Tuning a nanobody against an archaeal ArsR-type protein

The target is an archaeal protein with an ArsR-type helix-turn-helix domain, a fold commonly used to bind DNA. The site of interest spans helices near its N-terminus and the C-terminal tail.

Target sequence: MRNDMGMSLGKADKIILKLLTMSERALSTYEIAKKLNLSWATANVHCYKLMSLGAISGRNEEVKIGMRRIVWTLTDAEMQKEKEDVSL

Starting nanobody, 118 residues: QVQLQESGGGLVQPGGSLRLSCIASGRPVSEMDTGWFRQVPGKERTFVSGIDASSRNTYYVNSVKGRFTISRDRAKNTVYLQMNSLKPEDTAVYYCAARDLGIGKLYWGQGTQVTVSS

The two are predicted to dock like this:
Amino acid sequence: MRNDMGMSLGKADKIILKLLTMSERALSTYEIAKKLNLSWATANVHCYKLMSLGAISGRNEEVKIGMRRIVWTLTDAEMQKEKEDVSL
Amino acid sequence: QVQLQESGGGLVQPGGSLRLSCIASGRPVSEMDTGWFRQVPGKERTFVSGIDASSRNTYYVNSVKGRFTISRDRAKNTVYLQMNSLKPEDTAVYYCAARDLGIGKLYWGQGTQVTVSS
């Protein structure tokens, strides 16, 4: 999947987007890393890159008392691009 | 309503090959993002491979790249995963998944067992 935000996406960027497209819920950086067999550091770098490009957004989520992590979802703009691609 | 049915799993020796099929009904595979996930007991379901609806771009996790090939047959409304050079670590239940991006709903098949045993 090529993003038209003026920057070519690498393989890790594209596979993270595809995973999120195929997910029923927001995923933490750790979950993304585990589901794609990436290191946490690699997933983290690419998630922040994708966020800076407007393709995904992050929010803090409390998992247990005193334990929070960022979880990622596709932005509405990215979801709309996917809808437009299949509506023909 | 989309329904997905996997087949093609089984027992194979290391180095062997299997072809998984996922027959979709209710919506053309060309109008959905589709892919394969796998799950080992006690672990989360992990992504294996995917194919975009319109662009036909394909995606593979590093552990299967060069060994697995995703494809689809529009006439049969079927997505395939050709698995070559199978290893014991490929042993898992394989699930077909499809995302209807118009309504945002994600559909799963029932799973098919792949066992690679030395």
């Amino acid at each position: 999947m090529r993003n038209d935000m003026g920057m070519s996406l690498g393989k890790a960027d594209k596979i993270i987007l595809k995973l999120l497209t195929m997910s029923e819920r927001a995923l933490s950086t750790y979950e993304i890393a585990k589901k794609l067999n990436l290191s946490w550091a690699t997933a983290n770098v690419h998630c922040y890159k994708l966020m800076s490009l407007g393709a995904i957004s992050g929010r803090n989520e409390e998992v247990k008392i005193g334990m929070r992590r960022i979880v990622w979802t596709l932005t509405d703009a990215e979801m709309q691009k996917e809808k437009e691609d299949v509506s023909l | 309503q989309v329904q997905l049915q996997e087949s093609g799993g089984g027992l194979v020796q290391p180095g062997g090959s299997l072809r998984l099929s996922c027959i979709a009904s209710g919506r053309p595979v060309s109008e959905m993002d589709t892919g394969w996930f796998r799950q080992v007991p006690g672990k989360e379901r992990t992504f294996v491979s995917g194919i975009d609806a319109s662009s036909r771009n394909t995606y593979y996790v590093n552990s299967v790249k060069g060994r697995f090939t995703i494809s689809r047959d529009r006439a049969k409304n079927t997505v395939y995963l050709q698995m070559n050079s199978l290893k014991p670590e490929d042993t898992a239940v394989y699930y077909c998944a499809a995302r209807d991006l118009g309504i945002g709903k994600l559909y799963w098949g029932q799973g098919t067992q792949v066992t690679v045993s030395s």

Nothing here comes from a binding experiment: every structure and outcome is predicted. Residues are numbered sequentially along each chain, without an antibody numbering scheme. Each candidate mutates the baseline, the best design so far. The first baseline is the starting nanobody, which has no reliable pose on the target.

Is there any binding penalty from L101V? The binder's Leu101 lies in CDR3, with no contacts we can yet assign.

Result: Yes, a predicted penalty. The shorter valine also leaves the pose uncertain, so contacts cannot explain the drop. Leucine stays.

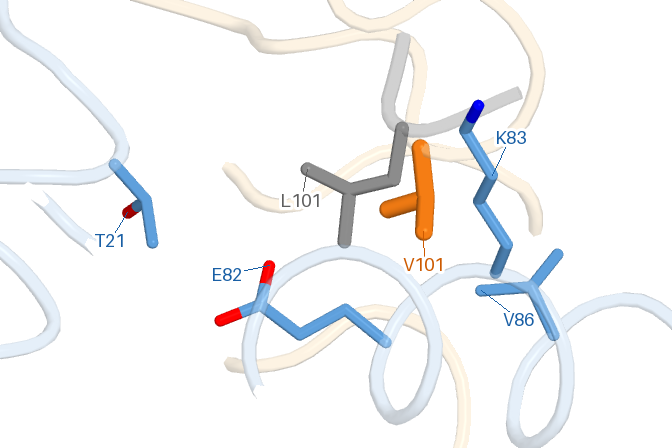
L101V near target Thr21, Glu82, Lys83 and Val86, with the old side chain gray, the new one orange and target residues blue. Only one of the repeated predictions is pictured each time, with dashes for its possible hydrogen bonds; the text goes by what most predictions agree on, which may be fewer bonds.

How does binding compare with the baseline after A53R? The binder's Ala53, in CDR2, likewise has no assignable contacts.

Result: It is predicted to be better, and A53R becomes the baseline. A credible pose appears, with Arg53 hydrogen bonding to the backbone of target Glu82. A long, positive side chain plausibly suits this acid-rich stretch.

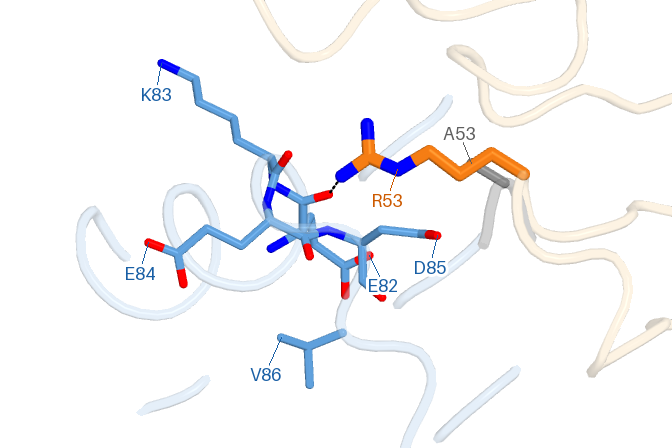
A53R beside target residues Glu82 through Val86.

Does D52E increase binding, decrease it or leave it unchanged? In CDR2, the binder's Asp52 forms a salt bridge with target Lys18.

Result: Predicted binding decreases sharply, and the pose becomes unreliable. Glutamate keeps the charge but adds a carbon, suggesting that the bridge depends on reach. Aspartate stays.

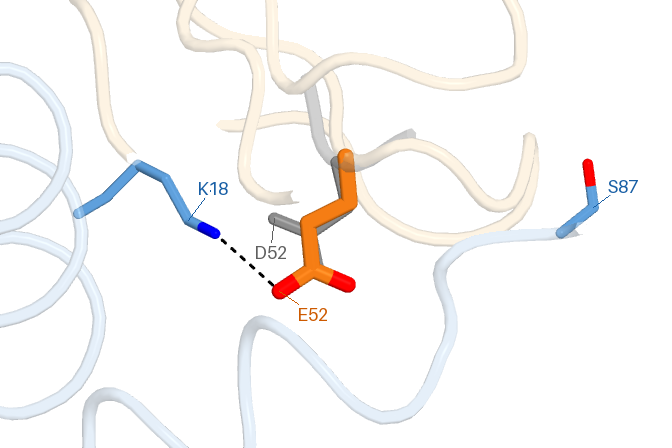
D52E with target Lys18 and Ser87.

Would S54N be expected to raise or lower binding? The binder's Ser54, also in CDR2, just grazes target Asp85.

Result: Neither, most likely. Asn54 rests against target Val86, apparently trading one minor contact for another. The baseline keeps serine.

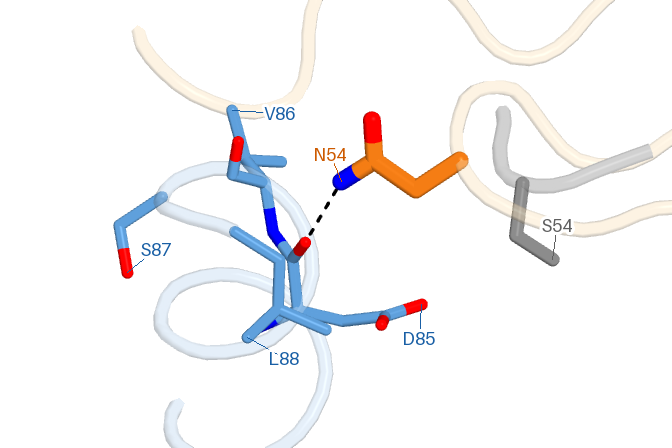
S54N beside target residues Asp85 through Leu88.

Does R53K give better affinity than the baseline? It replaces the binder arginine that hydrogen bonds to the backbone of target Glu82.

Result: Yes, far better predicted affinity, and Lys53 is carried forward. It hydrogen bonds to the backbones of target Lys83 and Asp85, packs against Asp85, and uses its own backbone to bond with Ser87. The binder's Ser54 gains a hydrogen bond and Arg56 a salt bridge to target Asp85, although that acid now lies near binder Asp52. The slimmer lysine seems to let CDR2 settle against the tail.

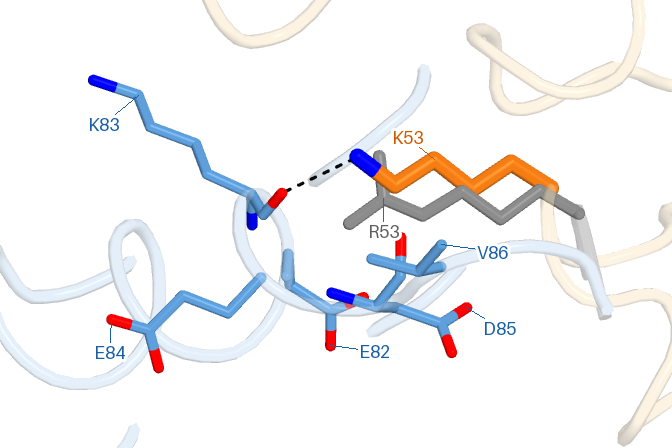
R53K alongside target residues Glu82 through Val86.

Is the nanobody a worse binder after Y59D? Its CDR2 residue Tyr59 lies against target Lys14, Ile15 and Lys18.

Result: Yes, much worse in the prediction, with no dependable pose. An acid might seem suited to two lysines, but the ring's broad contact with their carbon chains and the isoleucine probably matters more. Tyrosine stays.

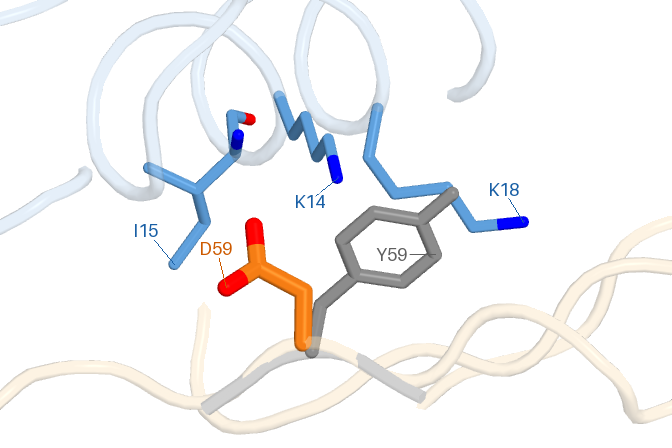
Y59D laid onto the baseline pose, with target Lys14, Ile15 and Lys18.

Does R99H carry a binding penalty? The binder's Arg99, in CDR3, hydrogen bonds to the backbones of target Thr21 and Ser23 and packs against Met22.

Result: Yes, a large predicted penalty, and no clear pose survives. Histidine is shorter and mostly neutral, so it probably cannot reach both backbone sites. Arginine stays.

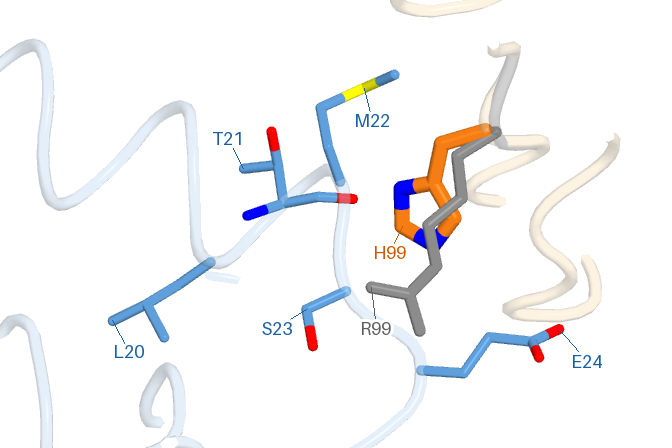
R99H laid onto the baseline pose, with target residues Leu20 through Glu24.

Following G50Y, how does the nanobody compare with the baseline? Its Gly50, in CDR2, makes only slight contact with target Lys18.

Result: It is predicted to bind far worse, without a reliable pose. There may be no room for a ring where the lysine approaches the binder. Glycine stays.

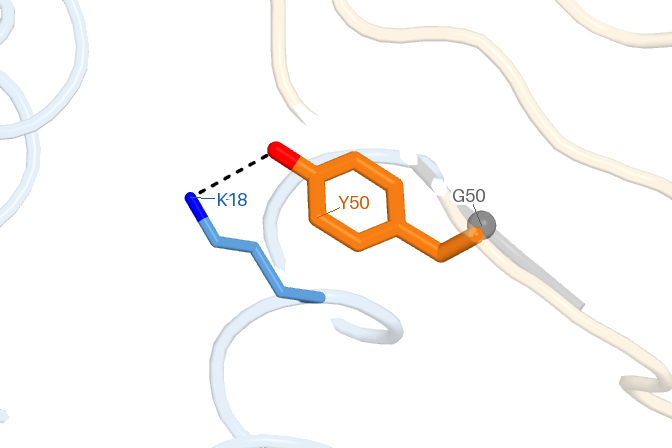
G50Y with target Lys18.

Is binding increased, decreased or unchanged by R99L? This again replaces the binder arginine that contacts target Thr21, Met22 and Ser23.

Result: Greatly decreased, by prediction, and the pose is uncertain. Leucine could pack against methionine, but its side chain cannot hydrogen bond. Together with histidine, it suggests that this position needs both reach and donors, so arginine remains.

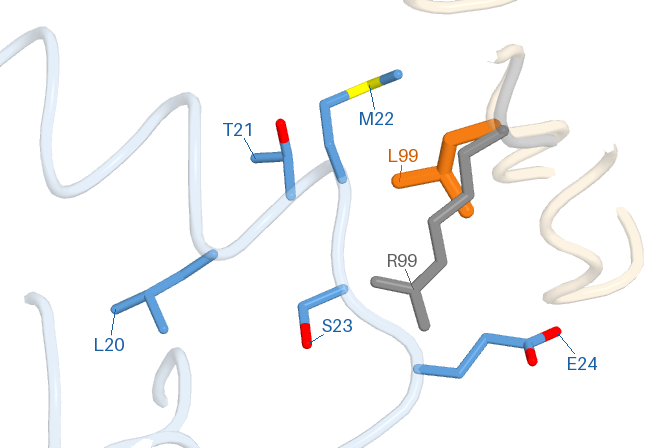
R99L laid onto the baseline pose, with target residues Leu20 through Glu24.

Should we expect S54D to raise or lower binding? The binder's Ser54 now hydrogen bonds to target Asp85.

Result: Lower it, most likely by a lot. Asp54 only brushes Asp85, which is no longer close to binder Asp33 and Asp52, and binder Lys53 loses its bond to target Lys83. Since neutral asparagine was tolerated on an earlier baseline, repulsion between acids is the likely cause. Serine stays.

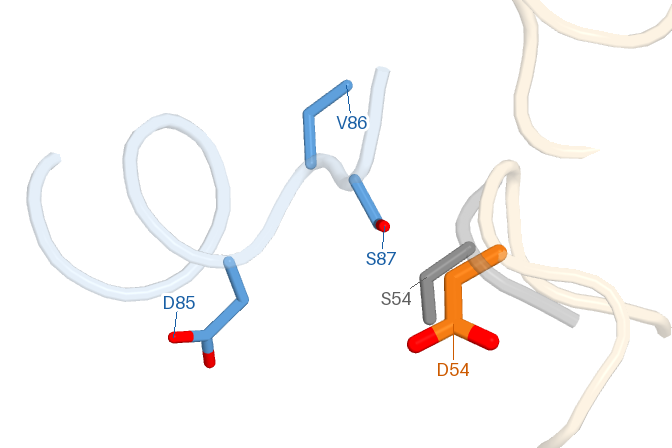
S54D with target Asp85, Val86 and Ser87.

Does L101W improve on the baseline's affinity? In the current pose, binder Leu101 nestles against target Met79, Glu82 and Lys83.

Result: No, predicted affinity is about equal. Tryptophan keeps target Glu82 and Lys83 and swaps Met79 for Thr21. Binder Lys53 gains a bond to the backbone of target Glu82, while binder Arg99 loses its packing on target Met22. The changes may cancel, and leucine stays.

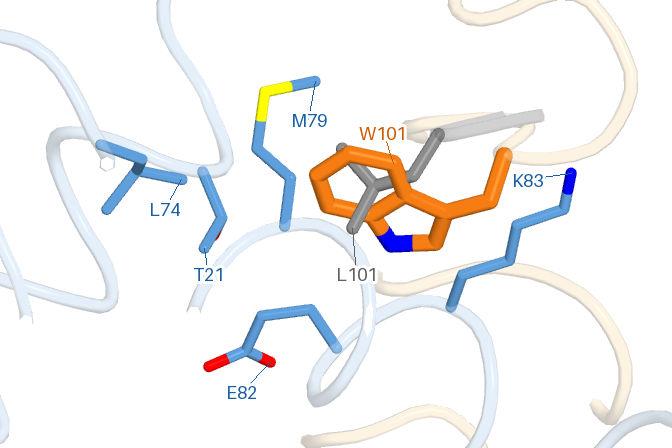
L101W among target Thr21, Leu74, Met79, Glu82 and Lys83.

Does T34D make this a worse binder? The binder's Thr34, in CDR1, lightly touches target Lys18 and Met22.

Result: No, it is predicted to bind better, and Asp34 joins the baseline. It touches the same two residues just as lightly, so contacts do not explain the gain. Attraction to the nearby lysine is one possibility.

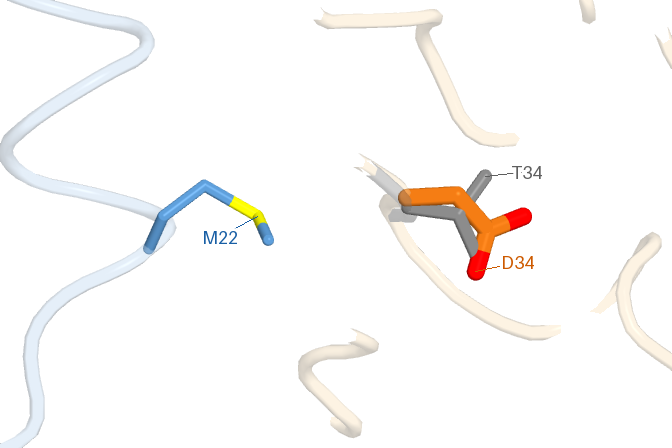
T34D with target Met22.

Any binding penalty from A97M? The binder's Ala97, at the base of CDR3, skims target Met22.

Result: Yes, a heavy one in the model. Met97 does pack against target Met22, but binder Phe47 shifts from target Lys18 to Met22, binder Ile51 loses its backbone bond to Lys18, and binder Arg99 loses its Met22 packing. The extra bulk appears to displace better contacts. Alanine stays.

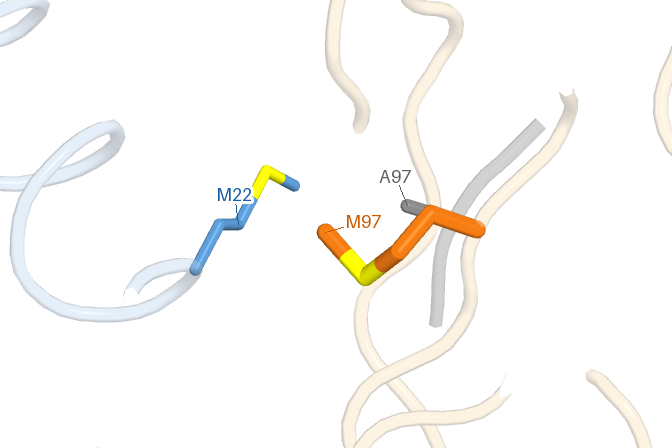
A97M with target Met22.

How does G50Y compare with the baseline now that Asp34 is present? The binder's Gly50 still makes only glancing contact with target Lys18.

Result: Predicted binding is again far worse, with no trustworthy pose. Crowding remains the likely reason, and glycine is kept.

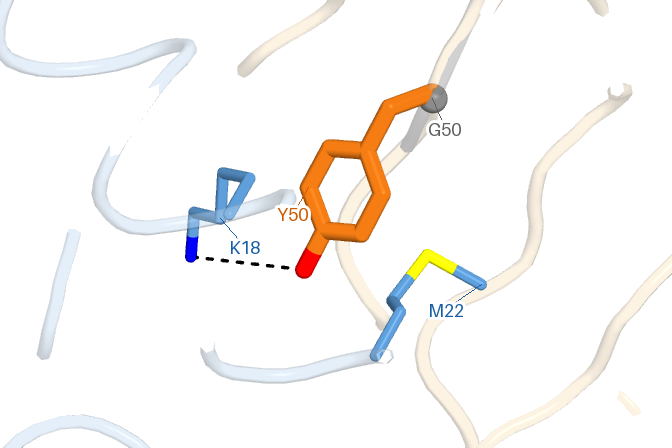
G50Y with target Lys18 and Met22.

Does S30T increase binding, decrease it or leave it unchanged? The binder's Ser30, in CDR1, has no consistent contact with the target.

Result: Predicted binding is essentially unchanged. Threonine makes no consistent contact either, so its extra methyl probably has nothing to act on. Serine stays.

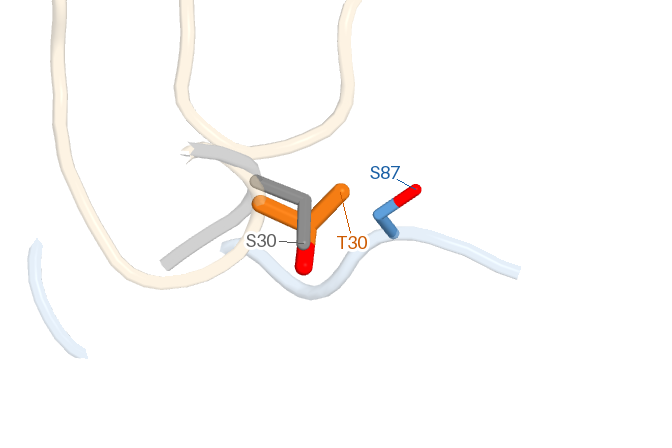
S30T with target Ser87.

Would S30F be expected to raise or lower binding? It puts a much larger side chain at the same noncontacting binder position.

Result: Neither, most likely. Phe30 just reaches target Ser87, suggesting that this position lies at the interface's edge. The baseline is unchanged.

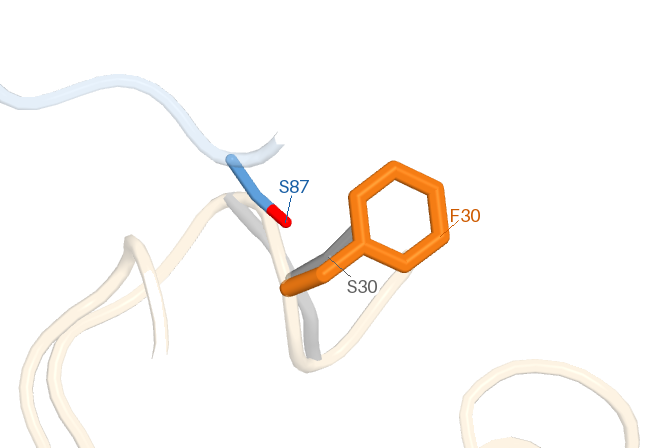
S30F with target Ser87.

Does R56W give better affinity than the baseline? In this baseline, the binder's CDR2 residue Arg56 only grazes target Leu88.

Result: No, predicted affinity is poorer. Trp56 finds no lasting contact. So slight a lost contact hardly explains the drop, though removing a positive charge near the acidic tail may contribute. Arginine stays.

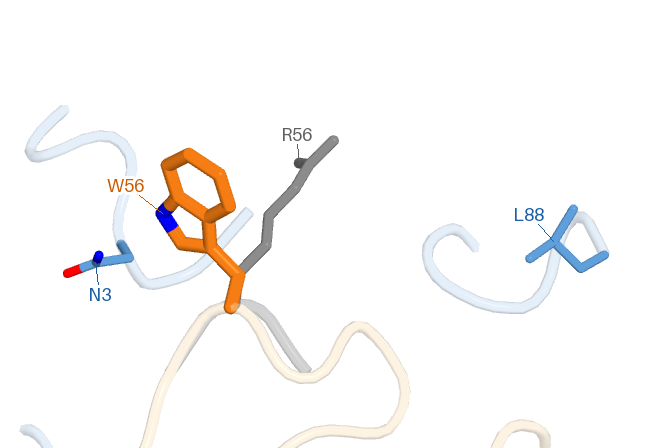
R56W with target Asn3 and Leu88.

The best design overall carries T34D/A53K. It is predicted to bind far better than the starting nanobody, and its modelled interface is confident.

Final sequence: QVQLQESGGGLVQPGGSLRLSCIASGRPVSEMDDGWFRQVPGKERTFVSGIDKSSRNTYYVNSVKGRFTISRDRAKNTVYLQMNSLKPEDTAVYYCAARDLGIGKLYWGQGTQVTVSS

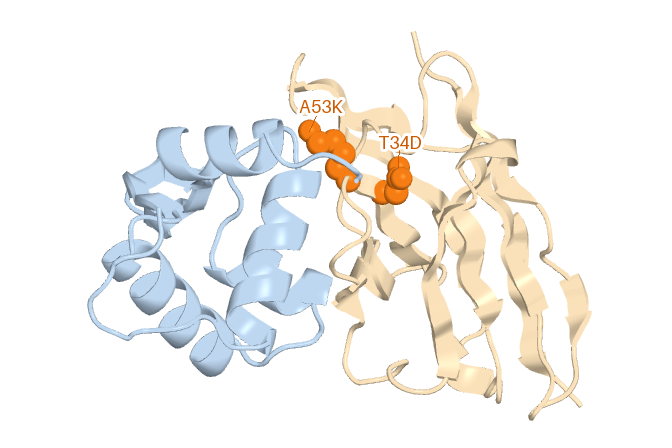
The final complex, with the target pale blue, the binder pale orange and side chains that differ from the start as orange spheres.

So what does this target want? At its Lys18, the predictions favor short acids: binder Asp33 and Asp52 form salt bridges, and the Ile51 backbone adds a hydrogen bond. Aspartate is also preferred to threonine at binder position 34. Binder Tyr59 supplies an aromatic face to target Lys14, Ile15 and Lys18. Framework residues Phe37 and Phe47, never mutated here, extend the packing to target Leu19, Met22 and Leu36.

Around target Thr21 to Glu24, the predictions favor a long hydrogen bond donor, binder Arg99, with Leu106 packing alongside. Toward the target's acidic tail, they favor lysine at binder position 53, a small neutral polar residue at 54, arginine at 56, and a sizeable hydrophobic residue at 101, where leucine and tryptophan do about equally well. Binder position 30 appears to matter little.

The predictions argue against adding bulk at binder positions 50 and 97, lengthening Asp52, giving up Arg99 or the Tyr59 ring, and placing an acid at binder position 54, next to the target's Asp85.